Nanobody design against a Clostridium bAvd-like domain-containing protein

A lysine near the target's N terminus was the most distinctive residue of this site: in the starting model, the nanobody's CDR3 loop held it through backbone hydrogen bonds. The target was a bAvd-like domain-containing protein from an unclassified Clostridium.

Target sequence: MSEIKKELTLIPKSEKYIQYMLEIIMKLPRTEKFSIGNEYKQSMYKMLENILMLSKVIDSEKINYINMIDAQLNVQRILLRIMYKNKWIDEKKFNYVIELIYELGKIIGGLLKYYGKNNKKSV

Starting nanobody (VHH): QLQLVETGGGLVKPGGSLRLSCVVSGFTFENYADAWVRQAPGKELEWVSSIISGYGTTYYEDSVKGRFTISTDNAKNTLYLQMSSLKPEDTAVYYCARIDIDYDEDLDFHWGQGTQVTVSS

Co-folded model of the target and the binder:
């Protein structure tokens, strides 16, 4: 029951995060906007595609998509850290996006635990 | 405050169809999902289907995919479950629920009283 709630919240929470991050990317210096900014955008869009696949596939297939979602969010976390370390985004923006990523990460972690149990070895 | 009332259950032969309705009244959440769950005799509650408010994205438990359709009529504050190709294993009490999807830690499901569906020859 709680795992179903987690699955249901991914779309609205990911949209909120993507919308906020797109505004940040739009205000990056031109060079960074069209380099690291584009890479970030592509990672977010692919992540959203995989999130939407969860409503299309059978339960036994969901773990594969959740693993991809987790990996994509980790790429975004690293790219965000790079943006912050190079001073392309300020601390307020960095901290707020990190909180959004943390919330998504909790949901993804719970889904990995739930759907991964069918793939766990009993030994 | 929040009230959910299920109707439309009954006795039906295998291969038959039923449409369940759930009328929702009272205070409700800004961001929510509606769900159908069921409990067969001597079994645990089983999630059946959900639909997310605003987005309209639908989710189905594997055994009902292609046979059941969840939908809403916002003008009537009503949730539906159209059930087709019914099987004896679909026999259960069916409940509707509304889930607050903004709350991370509370598992507050608000439940109706349920409606009996019996699929038998």

Numbering is sequential along each chain and follows no antibody scheme. That lysine, K5, shared a target helix with I4, L8 and I11. Structures and binding changes alike were computed rather than measured, each outcome reflecting how a variant's modelled interface scored. Every variant was made from the baseline, the best design up to that point.

1. A33L in CDR1 with Y103D in CDR3 was far inferior by the score. A33 had rested against target L8, and the backbone of Y103 had hydrogen-bonded to target K5. The variant could not be placed reliably on the target. Leucine may have crowded L8, but this pair alone could not show which edit was responsible.

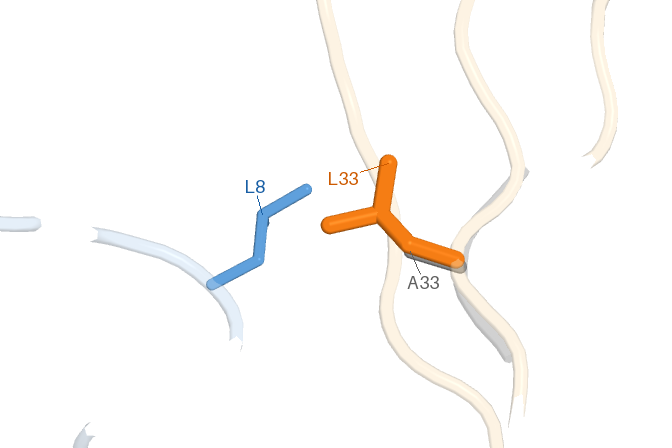
A33L is shown near target L8 on the earlier design's pose, with the old side chain gray, the new one orange and the target blue. The close-ups each come from a single predicted structure, whose polar contacts are dashed; a bond that most other predictions lack is treated as absent in the text.

2. Y59N in CDR2 was predicted to be strongly deleterious. The tyrosine had lain across target E7, L8 and S55, and with asparagine the binding geometry became uncertain. A short polar amide probably could not cover the surface that the aromatic ring had spanned.

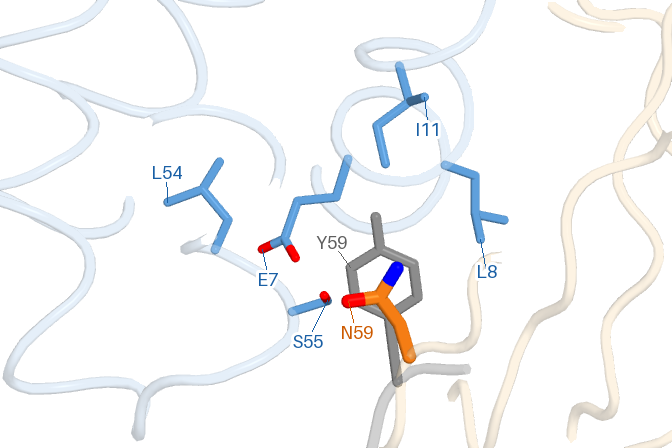
Y59N is shown with target E7, L8, I11, L54 and S55.

3. Combining Y59T with D100Y in CDR3 gave a markedly inferior score. No dependable complex emerged. Threonine removed the same ring, while the other edit put bulk on a residue whose backbone had bonded to target K5. Losing Y59 may have been enough, so the effect of D100Y remained unknown.

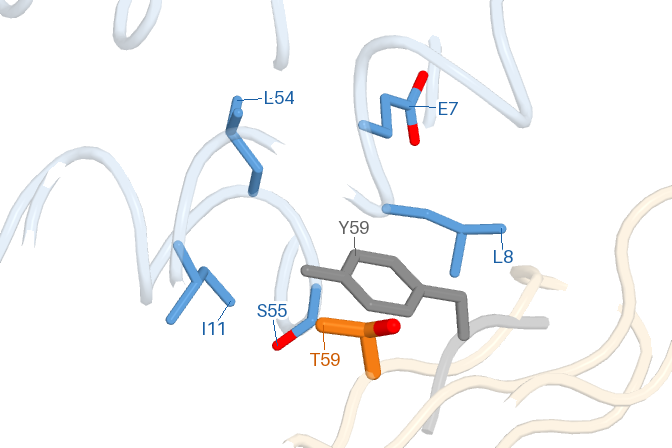
Y59T is shown with target E7, L8, I11, L54 and S55.

4. For Y55M in CDR2, the prediction was strongly deleterious. Y55 had covered target I11, P12 and E15 and hydrogen-bonded to E15, whereas the variant had no well-defined placement. Flexible methionine offers neither a flat ring nor a hydroxyl, and either loss could have mattered.

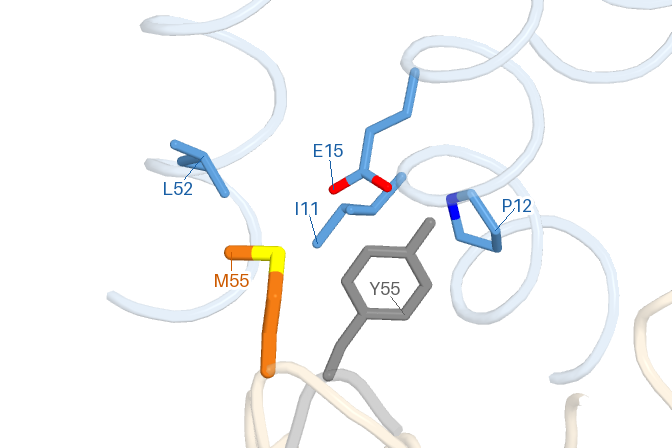
Y55M is shown with the target's I11, P12, E15 and L52.

5. I99Q in CDR3 was far inferior to the baseline by the score. Isoleucine had leaned on target K5, and the glutamine variant could not be positioned with confidence. Lysine has a long hydrocarbon stem beneath its charge, which a branched nonpolar neighbour plausibly suited better.

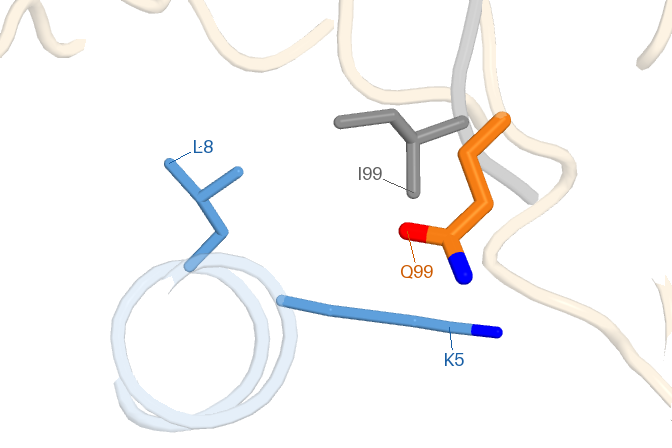
I99Q is shown on the earlier design's pose with target K5 and L8.

6. A33G together with I52P in CDR2 was predicted to be highly deleterious. Both original residues had touched target L8, and no trustworthy arrangement replaced those contacts. Glycine loosens a backbone, while proline constrains it and removes an amide hydrogen, so either might have distorted the loops.

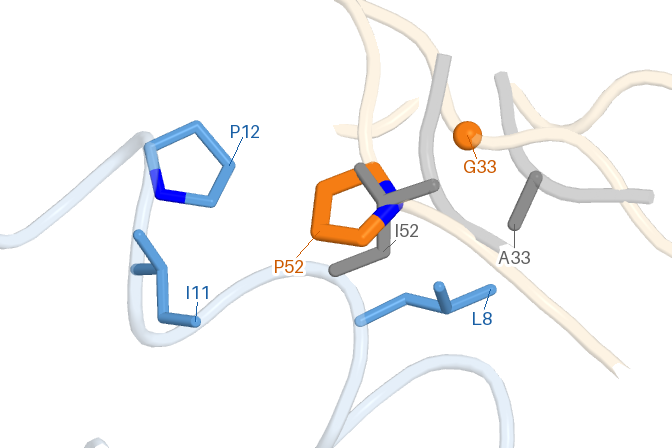
I52P and A33G are shown with target L8, I11 and P12.

7. Y103D alone was superior by the score and became the baseline. The backbone hydrogen bond to target K5 persisted, while binder A33 eased away from target L8. No new contact explained the gain, although a negative charge may have suited the nearby lysine. The result also implicated A33L in the first variant's decline.

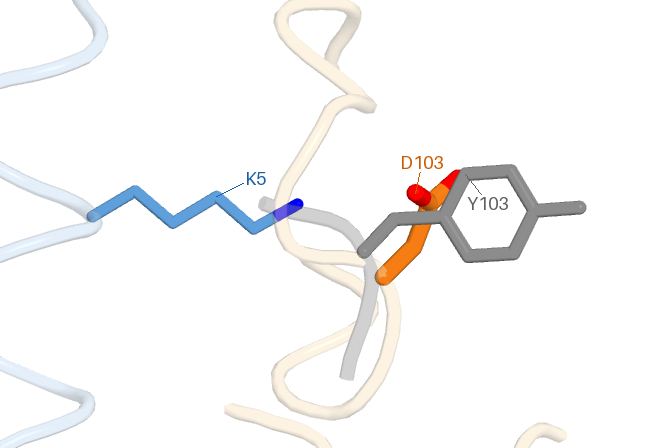
Y103D is shown with target K5.

8. S50G in CDR2 with I99T was predicted to be deleterious, and neither edit was kept. Glycine gave up most of the serine's contact with target L8. Threonine stayed against target K5 and added a hydrogen bond to it, while binder A33, W47 and I52 gained contacts with target L8, M1 and I11, respectively. These additions apparently did not offset the loss of the serine side chain, of isoleucine's nonpolar bulk, or of both.

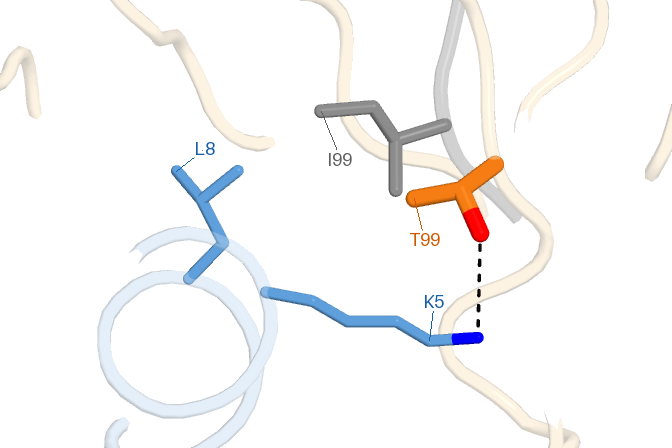
I99T is shown with target K5 and L8.

9. F109W in CDR3 was predicted to be beneficial and joined Y103D in the baseline. Phenylalanine had contacted target M1, and tryptophan reached both M1 and L8. The larger ring probably covered more nonpolar surface, outweighing the loss of the backbone hydrogen bond from binder D100 to target K5.

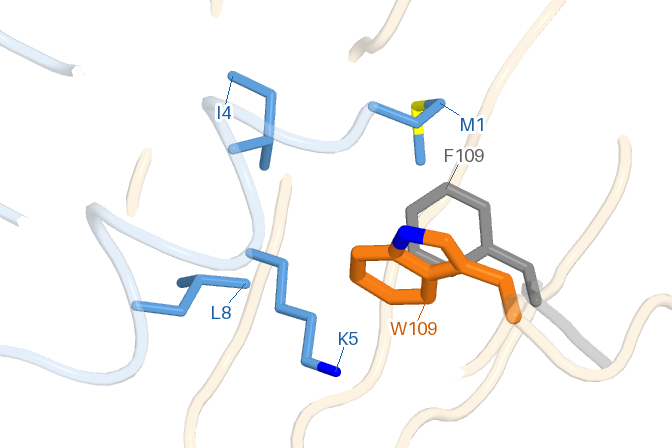
F109W is shown with target M1, I4, K5 and L8.

10. By the score, Y59R was greatly inferior. The tyrosine's contacts with target E7, L8 and S55 gave way to an unreliable complex. Arginine could in principle pair with E7, but its length and charge seemed no substitute for the ring.

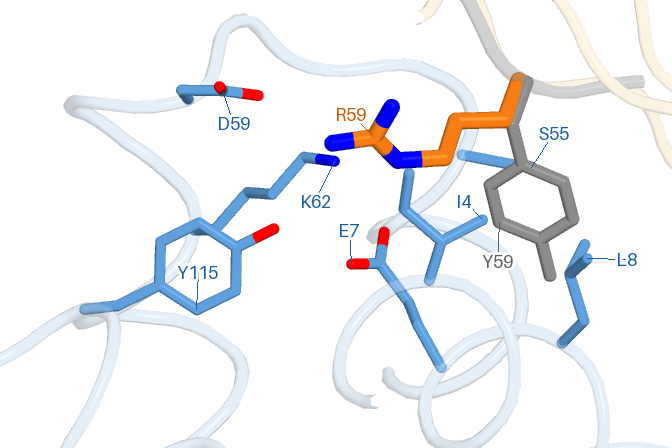
Y59R is shown with target I4, E7, L8, S55, D59, K62 and Y115.

11. A33M with I99S was predicted to be severely deleterious. In the baseline, A33 only grazed target L8 and I99 lay against target K5, while the variant's placement was unresolved. Methionine may have been too large or serine too small and polar, both readings consistent with earlier variants.

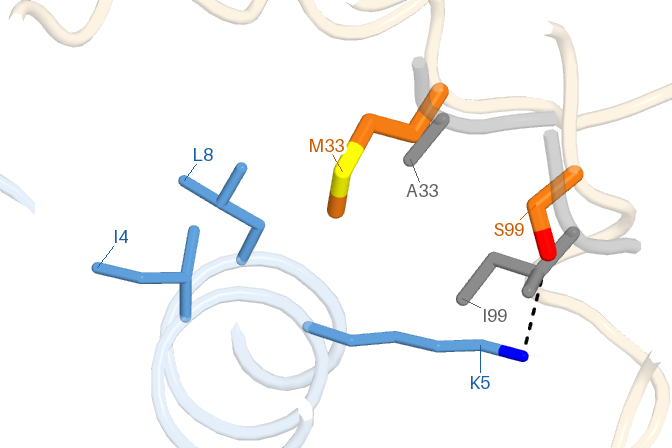
A33M and I99S are shown with target I4, K5 and L8.

12. Pairing A33T with S50L produced a far inferior score. A33 had been at the fringe of target L8 and S50 directly against it, and the variant yielded no credible binding mode. Both edits added bulk near that leucine, suggesting crowding, though neither was tested alone.

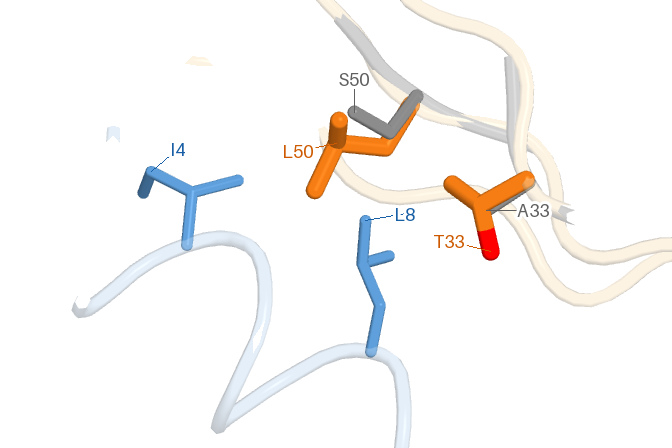
S50L and A33T are shown on the earlier design's pose with target I4 and L8.

13. I52L with L107D in CDR3 was superior by the score, and both edits were carried forward. Position 52 shifted its contact from target L8 to I11. L107 had only brushed target K5, and aspartate remained peripheral, near target S2 and K5. Elsewhere, binder Y59 reached target L54, D100 regained its backbone bond to target K5, and W109 exchanged target L8 for I4. Better nonpolar fit or added charge attraction could explain the gain, so neither edit earned separate credit.

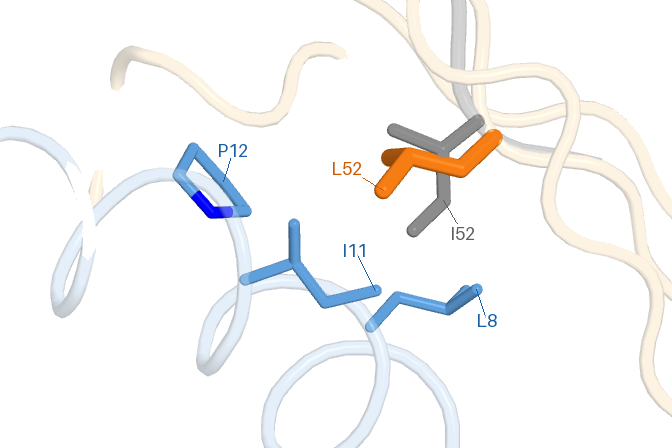
I52L is shown with target L8, I11 and P12.

14. T57I with T58A, both in CDR2, was predicted to be about neutral, leaving the baseline unchanged. Position 57 met target I11 with either side chain, and position 58 stayed in marginal contact with target S55. These positions appeared tolerant, although opposing effects could have cancelled.

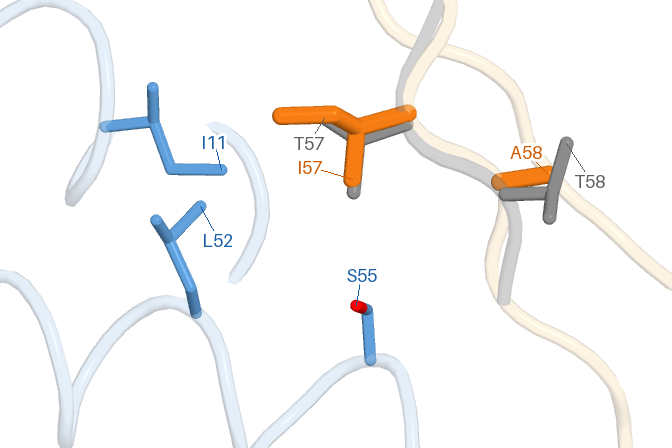
T57I and T58A are shown with the target's I11, L52 and S55.

15. L52G in the binder was far inferior by the score. Leucine had sat against target I11, whereas glycine scarcely reached target L8, and binder S50 lost its contact with L8 too. A substantial nonpolar side chain here probably both met the helix and steadied neighbouring residues.

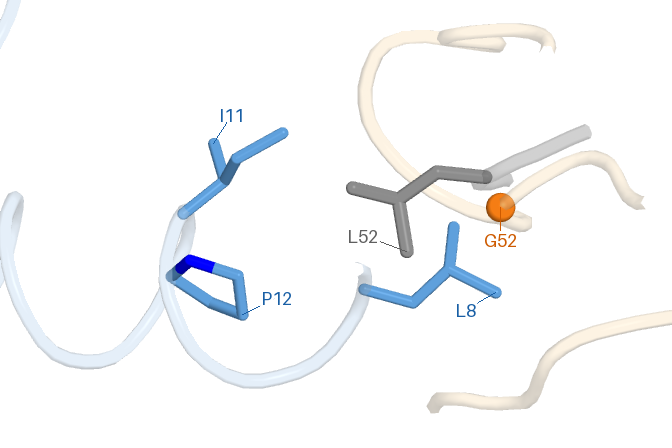
Binder L52G is shown with target L8, I11 and P12.

The best design overall was variant 13, carrying I52L, Y103D, L107D and F109W. It was far superior to the start by the score, and its interface was modelled with confidence.

Final nanobody: QLQLVETGGGLVKPGGSLRLSCVVSGFTFENYADAWVRQAPGKELEWVSSILSGYGTTYYEDSVKGRFTISTDNAKNTLYLQMSSLKPEDTAVYYCARIDIDDDEDDDWHWGQGTQVTVSS

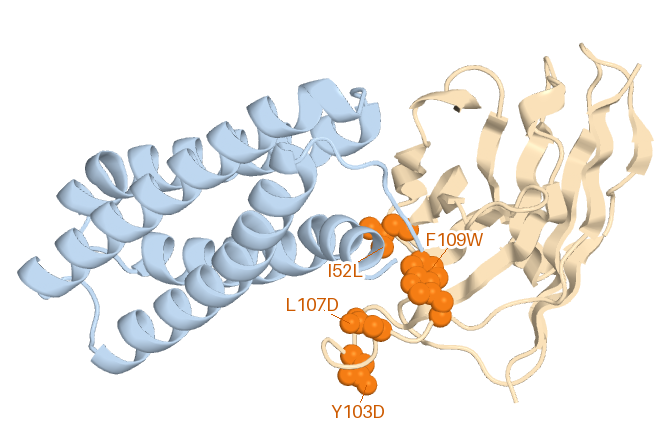
The whole final complex is shown with the target pale blue, the binder pale orange and side chains differing from the start as orange spheres.

For this target, the predictions favored aromatic and aliphatic cover of the N-terminal helix. In CDR2 that meant Y55 over target I11, P12 and E15, Y59 spanning target E7, L8, L54 and S55, and leucine at 52 against target I11. In CDR3 it meant tryptophan at 109 beside target M1 and I4, a patch also contacted by framework V37, W47 and W111.

Around target K5, the predictions favored keeping binder I99 and an acidic CDR3, with D100, D103 and D106 bonding through their backbones and D104 forming a salt bridge to target K13. They argued against replacing either of those CDR2 tyrosines with a nonaromatic residue, making position 99 polar or removing the side chain at 52. Less certainly, since the evidence came from paired edits, they favored leaving the small A33 and S50 unchanged beside target L8.